Designing a minibinder for an enoyl-CoA hydratase/isomerase

The target is an enoyl-CoA hydratase/isomerase from Sphingomonadaceae.

Target sequence: MSINVTLERDHHVAKIHFSKPPHNFACPDLMRQIADALYKVDSDPALRCSVLTSQGRSFCAGADLAGDTAIAGSGGMAAISKLYNQAERMFRRRKPIIAGVQGAAIGAGLGLAMAADFRVADATTRLSANFTRLGFHPGFALTYTLPRLLGEQRASWMMLSSERVKGETALSWGLVDRMVDEGTVAEEALAMAHEIAGNAPLALLAVRRTLMDGTANAAVAAMRREHAEQTALRATADYAEGVASVFERRPAHFIGS

Starting binder: MTPKQQLKKVKKLIKEASENLEDEEDEDYLEDLWSVRAEAQIDYFDSGDFGDDDDDDDIDFDF

Folding the sequences together gives this model.
Amino acid sequence: MSINVTLERDHHVAKIHFSKPPHNFACPDLMRQIADALYKVDSDPALRCSVLTSQGRSFCAGADLAGDTAIAGSGGMAAISKLYNQAERMFRRRKPIIAGVQGAAIGAGLGLAMAADFRVADATTRLSANFTRLGFHPGFALTYTLPRLLGEQRASWMMLSSERVKGETALSWGLVDRMVDEGTVAEEALAMAHEIAGNAPLALLAVRRTLMDGTANAAVAAMRREHAEQTALRATADYAEGVASVFERRPAHFIGS
Amino acid sequence: MTPKQQLKKVKKLIKEASENLEDEEDEDYLEDLWSVRAEAQIDYFDSGDFGDDDDDDDIDFDF
Repeated sequence: MSINVTLERDHHVAKIHFSKPPHNFACPDLMRQIADALYKVDSDPALRCSVLTSQGRSFCAGADLAGDTAIAGSGGMAAISKLYNQAERMFRRRKPIIAGVQGAAIGAGLGLAMAADFRVADATTRLSANFTRLGFHPGFALTYTLPRLLGEQRASWMMLSSERVKGETALSWGLVDRMVDEGTVAEEALAMAHEIAGNAPLALLAVRRTLMDGTANAAVAAMRREHAEQTALRATADYAEGVASVFERRPAHFIGS
Repeated sequence: MTPKQQLKKVKKLIKEASENLEDEEDEDYLEDLWSVRAEAQIDYFDSGDFGDDDDDDDIDFDF
């Protein structure tokens, strides 16, 4: 319902906190407000690193396009493109983000978590790219960000098998960087951000620019391919079966058409 | 089912699953429902059939 994104300063760290009850579904307006906050951070030479945290039990449980009147006459796939346009702005930012990822980071929510440079998890953290089990395709640049982080084999396994990845496994795979006590992801993300922010700001910018050279363009290219595949797959019988199988809480019976 | 009916059904199932969350299989199911909800919204908006203010409120959701 109501979106709330705040930007608070703690010395050289920007604390970006978002809330969209009950599950923090990523909609174009939420993504726009997060991106706007990140660009304010980029423009402020006193800020060196951001922390991204969310209110509630879930970090971000997926995409939400409901109530967006700008979608009328545009269709649903055009609305998801608006979400991806805002995601592009995150990928083109200059400064690092440490995300505190409690609870679910699913689909577009995993995409948002992967847009951060580092992730802190706790025992509640659940990360999923559950697309193929449902007849769907990854989005939010996941076909670029996951292989880049995990290597091709683990990313392929995660995305092809639809295996859910929990905090301890996520840590062992390198999908998250720290595991902390339940309910303390924001505290640890802030501590990590201060560790980075204690370093020379011009060197931080230069090093990140070198490390991230070309990655924003690659993420955008991935989202274009993902959007095209999402569009094609929604026309398949298996897409309809994936939906039906979840409604009936049973295994899907895919036929390849 | 129409895309509008699918969206209504998945929202009802999410509410019920959230209220009856007991174990890891329930969490997995809820996450699948959230993923279906996202796709059902896309299908609903692609359908162009928004302007109904009451008749699909009677979609049969067994109690």

All structures and binding effects here are computed estimates, untested by experiment.

1. What happens when we change the binder's glutamine 6 to asparagine, leucine 13 to tyrosine and tyrosine 29 to glutamine? Gln6 and Leu13, on the first helix, lie against the target's Phe247; Tyr29, on the second, meets its Val246 and Arg249. By the model, this mutant is far less likely to bind, so the start remains the running best. No reliable bound structure emerges, and we cannot tell which mutation is responsible.

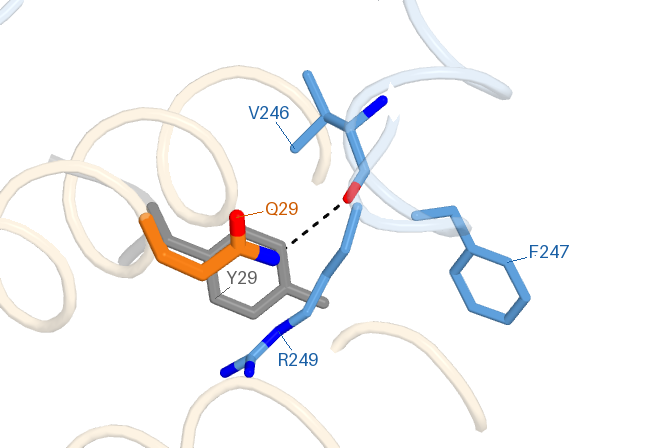
Tyrosine 29 to glutamine near the target's Val246, Phe247 and Arg249, with the old side chain gray, the new one orange and target residues blue. The close-ups each come from a single predicted structure, whose polar contacts are dashed; the text goes by what most predictions agree on, which may be fewer bonds.

2. How about leucine 33 to valine, at a second-helix position resting on the target's Val246? The modelled interaction gets much weaker, and we keep the leucine. The mutant cannot be placed on the target with confidence. Valine is shorter and less suited to helices, so it may leave a gap or unsettle the binder.

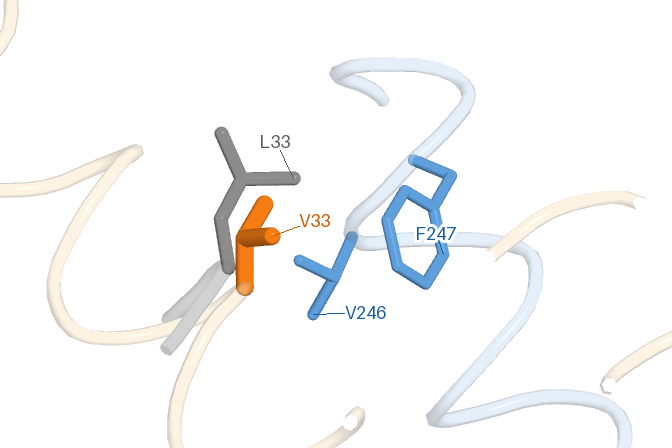
Leucine 33 to valine, with the target's Val246 and Phe247.

3. What do you expect from leucine 13 to isoleucine, glutamate 24 to aspartate and isoleucine 42 to phenylalanine? Leu13 touches the target's Phe247, Glu24 pairs with its Arg126 and Lys166, and Ile42 sits among its Leu65, Gly76, Met77 and Arg234. The combination is predicted to weaken binding greatly and is dropped. The new residues keep those partners, and Phe42 adds the target's Ile80, but the binder's Glu39 and Asp43 lose a hydrogen bond and a salt bridge, respectively, to Arg234. The ring may crowd that region, though no mutation is tested alone.

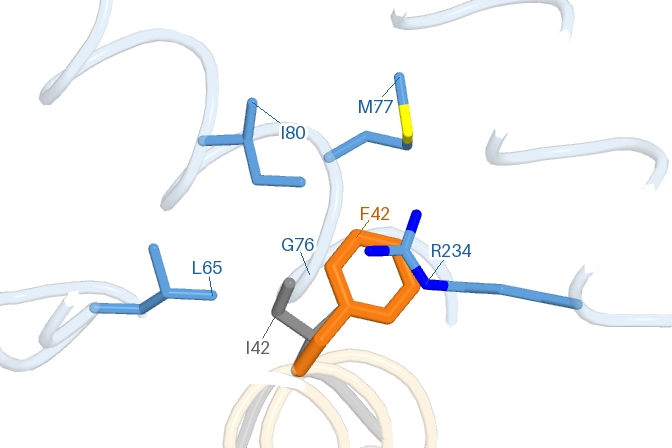
Isoleucine 42 to phenylalanine, with the target's Leu65, Gly76, Met77, Ile80 and Arg234.

4. Asp28, on the second helix, forms salt bridges with the target's Arg126 and Arg164, so what follows from aspartate 28 to tyrosine? Predicted binding is about the same, and the running best stands. Tyr28 loses the bridges but still leans on Arg164 and keeps a backbone hydrogen bond to it. Nearby binder acids may already satisfy these arginines.

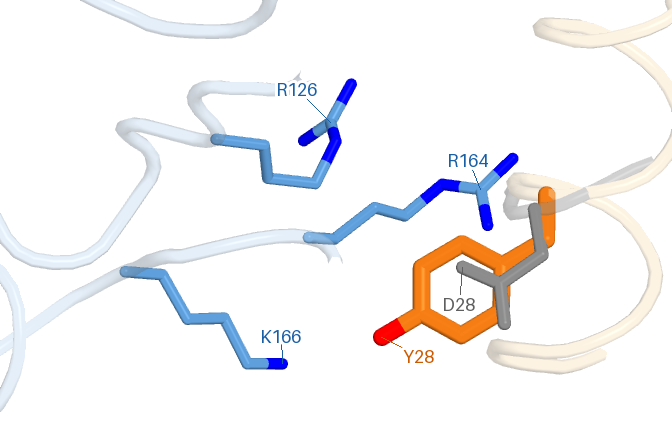
Aspartate 28 to tyrosine, with the target's Arg126, Arg164 and Lys166.

5. And glutamate 39 to methionine? This second-helix glutamate lies against the target's Phe136 and Tyr239, with a salt bridge and a backbone hydrogen bond to its Arg234. The modelled interaction gets stronger, making this mutant the running best. Met39 gives up Arg234, keeps both rings, reaches the target's Leu134 and Val243, and makes a backbone hydrogen bond to Tyr239. The binder's Val36 also gains Leu134, while its Asp43 loses Tyr239. Burying a charge costs favorable interactions with water, so a flexible nonpolar chain probably suits this greasy pocket better.

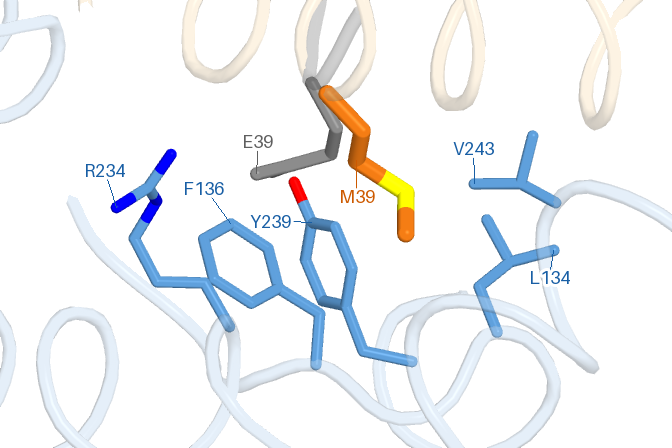
Glutamate 39 to methionine, with the target's Leu134, Phe136, Arg234, Tyr239 and Val243.

6. Does glutamate 25 to aspartate matter, where the second helix only grazes the target's Arg249? The model finds binding about as likely as before, and Glu25 stays. Asp25 is just as peripheral and carries the same charge, which probably explains the tie.

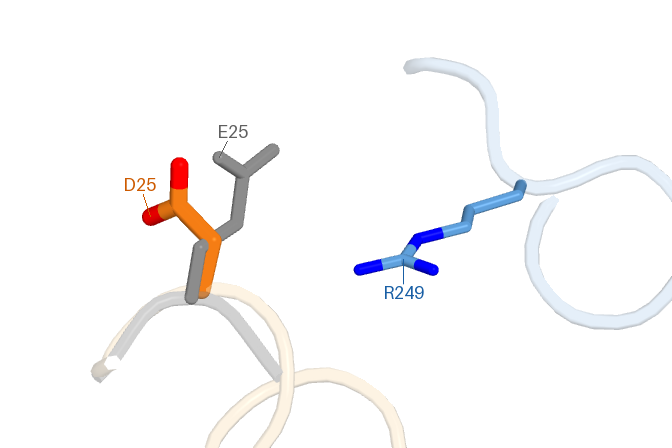
Glutamate 25 to aspartate, with the target's Arg249.

7. What if we combine aspartate 26 to serine, glutamate 27 to aspartate and tyrosine 29 to phenylalanine? In this early stretch of the second helix, Asp26 pairs with the target's Arg249, Glu27 pairs with its Arg57 and touches its Arg126, and Tyr29 meets its Val246 and Arg249. The mutant is much less likely to bind, by the model, and is set aside. Its position on the target is too uncertain to yield contacts. Removing one acid and shortening another might disturb charge pairing, but that is conjecture.

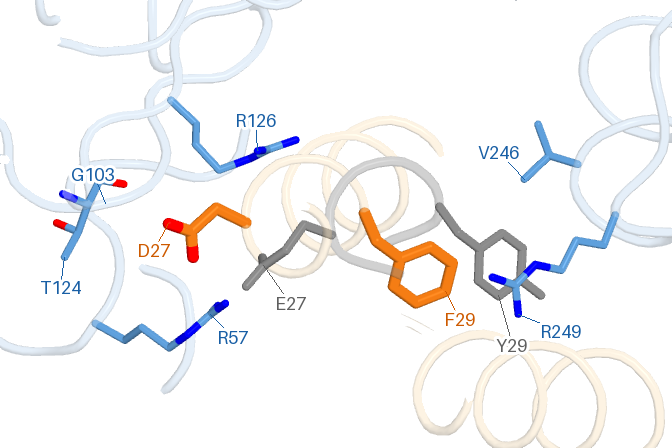
Tyrosine 29 to phenylalanine and glutamate 27 to aspartate, overlaid on the earlier design's pose, with the target's Arg57, Gly103, Thr124, Arg126, Val246 and Arg249.

8. What does phenylalanine 63 to leucine do at the tip of the binder's tail, which brushes the target's Pro22 and His23? Predicted binding hardly changes, so Phe63 remains. Leu63 finds no lasting partner, suggesting that this loose end contributes little.

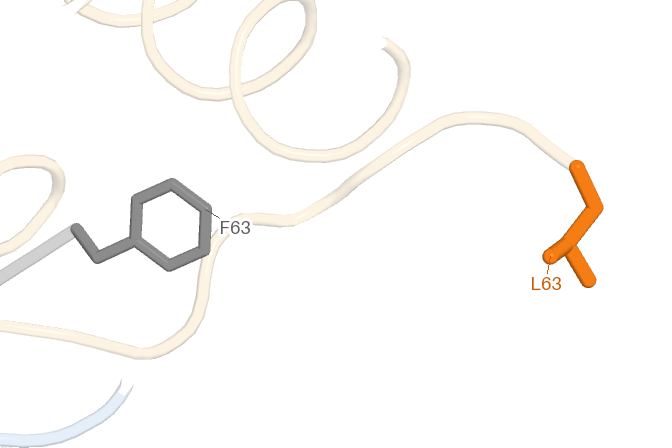
Phenylalanine 63 to leucine, with the old binder overlaid on the new pose and no target residue close enough to draw.

9. How do glutamate 31 to isoleucine, aspartate 32 to serine and serine 35 to glutamine fare in the middle of the second helix? Glu31 touches the target's Ile106 and pairs with its Arg126 and Arg164. Asp32 pairs with its Arg133 and Arg164 and touches its Val246, while both Asp32 and Ser35 hydrogen-bond to its Asn130. The modelled interaction is about as strong as before, and none is kept. Ile31 lies against Ile106 and Arg164, Ser32 retains only Val246, and Gln35 holds Asn130 while reaching the target's Ile106 and Leu134. The binder's Glu24 and Glu27 now pair with Arg164, so new packing and substitute charges may offset the losses.

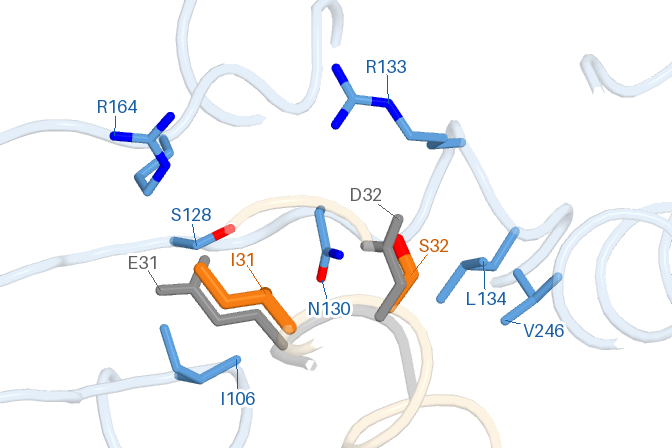
Aspartate 32 to serine and glutamate 31 to isoleucine, with the target's Ile106, Ser128, Asn130, Arg133, Leu134, Arg164 and Val246.

10. What of aspartate 23 to glycine, in the loop between the binder's helices, where the old residue has no regular target partner? The predicted effect is negligible, and Asp23 stays. Gly23 also makes no lasting contact, and the loop can presumably absorb the extra flexibility.

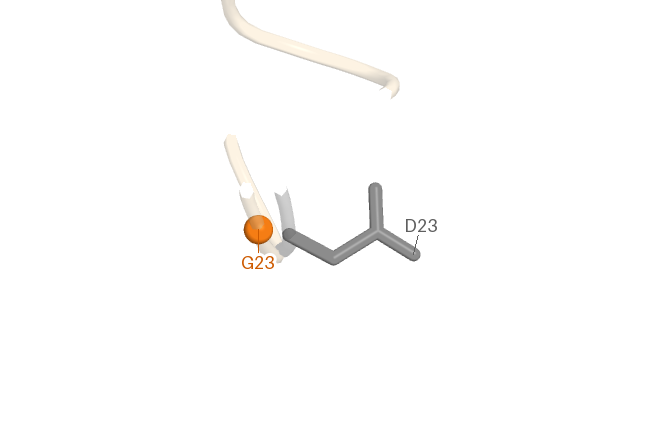
Aspartate 23 to glycine, with no target residue near enough to show.

11. Gln41, on the second helix, touches and hydrogen-bonds to the target's Asp64 and Leu65, the latter through its backbone; what comes of glutamine 41 to lysine? The mutant is about equally likely to bind, by the model, and is not adopted. Lys41 forms a salt bridge with Asp64 and still touches Leu65, apparently an even trade for the hydrogen bonds.

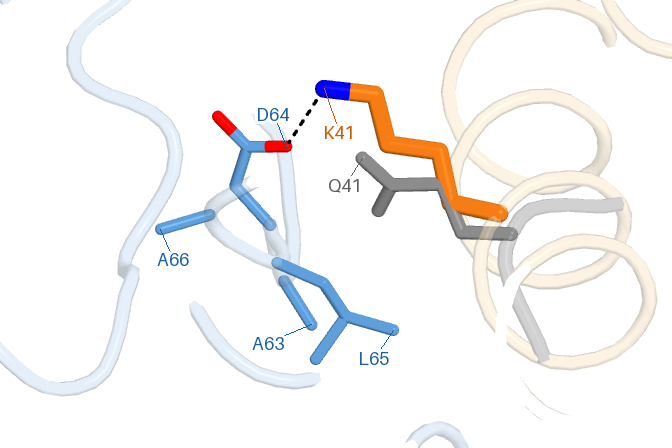
Glutamine 41 to lysine, with the target's Ala63, Asp64, Leu65 and Ala66.

12. Where do glutamate 27 to glutamine, serine 35 to threonine and phenylalanine 45 to leucine take us? Along the second helix, Glu27 pairs with the target's Arg57 and touches its Arg126, Ser35 hydrogen-bonds to its Asn130, and Phe45 covers its Leu65, Ala66, Gly76 and Ala79. Together they are predicted to strengthen binding, and all enter the running best. Gln27 keeps only Arg126, Thr35 holds Asn130 and adds the target's Leu134, and Leu45 exchanges Ala79 for the target's Gly75. The binder's Glu31 also gains a backbone hydrogen bond to Asn130. Threonine's extra methyl and the smaller leucine may fit more snugly, but the credit belongs to the set.

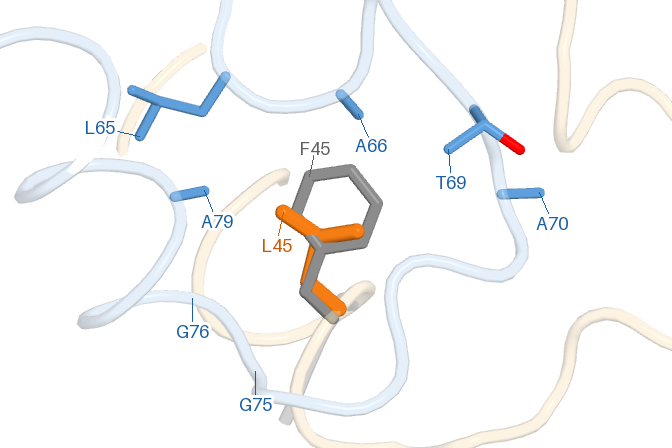
Phenylalanine 45 to leucine, with the target's Leu65, Ala66, Thr69, Ala70, Gly75, Gly76 and Ala79.

13. How would you judge tyrosine 29 to phenylalanine with alanine 38 to proline and aspartate 58 to serine? Tyr29 meets the target's Val246 and Arg249, Ala38 in the same helix skims its Ala63 and Leu65, and Asp58 in the tail has no steady partner. The modelled interaction stays roughly level, leaving the running best unchanged. Phe29 keeps its partners, Pro38 settles against Ala63 and Leu65, and Ser58 remains free. Added contact may offset proline's usual strain on a helix. The result also suggests that Phe29 alone does not explain mutant 7.

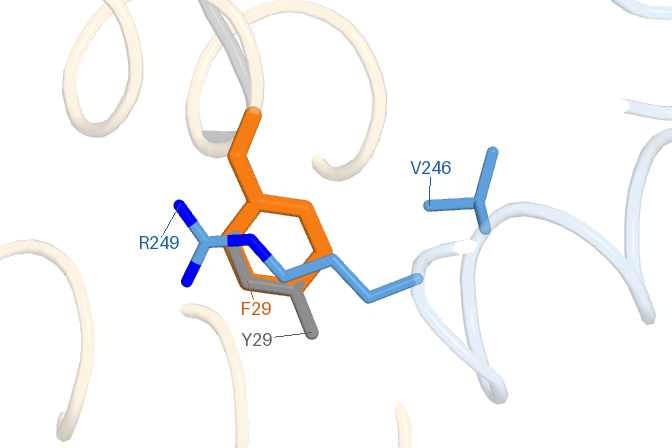
Tyrosine 29 to phenylalanine, with the target's Val246 and Arg249.

14. Then what about tyrosine 29 to leucine, replacing the ring that lies on the target's Val246 and Arg249? Binding is about as likely as before, by the model, and Tyr29 stays. Leu29 touches only Arg249, and the binder's Asp26 loses its salt bridge to that arginine. Neither the ring nor that bridge seems essential here.

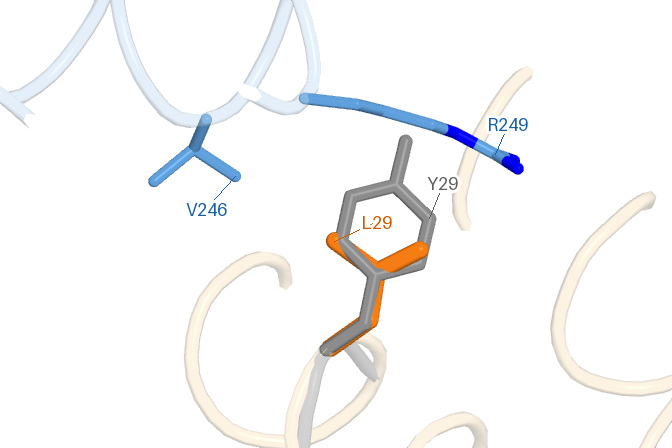
Tyrosine 29 to leucine, with the target's Val246 and Arg249.

15. How does aspartate 43 to tyrosine turn out, late in the second helix, where the acid pairs with the target's Arg234? Predicted binding barely moves, so we retain Asp43. Tyr43 lies against the target's Tyr239 instead, and aromatic contact plausibly makes up for the salt bridge.

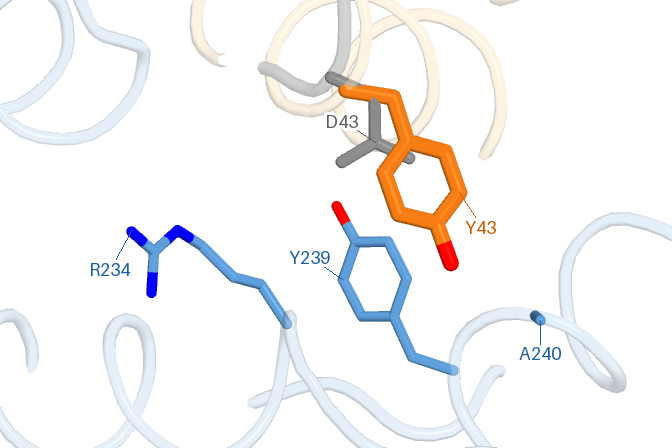
Aspartate 43 to tyrosine, with the target's Arg234, Tyr239 and Ala240.

16. What is the effect of alanine 38 to threonine, where the small side chain just reaches the target's Ala63 and Leu65? The modelled interaction is essentially unchanged, and Ala38 stays. Thr38 hydrogen-bonds to the backbone of Ala63 and rests on Leu65. As with proline, there seems to be room, but the extra contact brings no clear predicted gain.

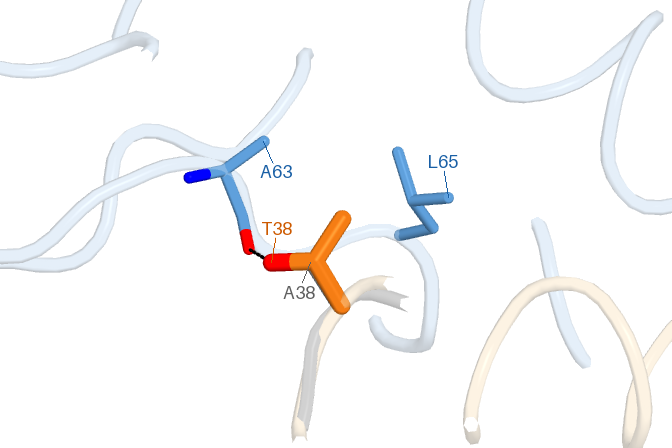
Alanine 38 to threonine, with the target's Ala63 and Leu65.

The overall best is mutant 12, which is more likely to bind than the start, by the model, and has a confidently predicted interface. It carries glutamate 39 to methionine, glutamate 27 to glutamine, serine 35 to threonine and phenylalanine 45 to leucine.

Final binder: MTPKQQLKKVKKLIKEASENLEDEEDQDYLEDLWTVRAMAQIDYLDSGDFGDDDDDDDIDFDF

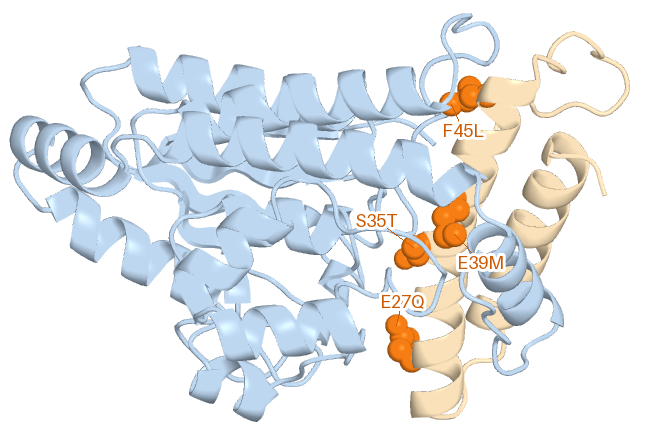
The final complex, with the target pale blue, the binder pale orange and side chains that differ from the start as orange spheres.

So what does this target want? The predictions favor a long helix with a largely nonpolar face. The clearest preference is for the binder's Met39 over an acid among the target's Leu134, Phe136, Tyr239 and Val243. Leucine is favored at binder position 33, against the target's Val246. The binder's Trp34, Val36 and Ile42 also pack extensively, and its first helix covers the target's Phe247, though none of these is tested alone. Thr35, small and able to hydrogen-bond to the target's Asn130, and Leu45, against the target's Leu65 loop, are favored as a set with Gln27.

Acids at binder positions 24, 26, 28, 31, 32, 43 and 46 face the target's arginines and Lys166, but several of their salt bridges can be traded at little predicted cost. Binder positions 23, 25, 29, 38, 41, 58 and 63 also tolerate some change. The predictions argue against shortening the binder's Leu33 to valine or returning an acid to position 39. They also disfavor the combinations in mutants 1, 3 and 7, which makes replacing the binder's Leu13, enlarging its Ile42 or altering its Asp26 and Glu27 together suspect, without singling out any one mutation.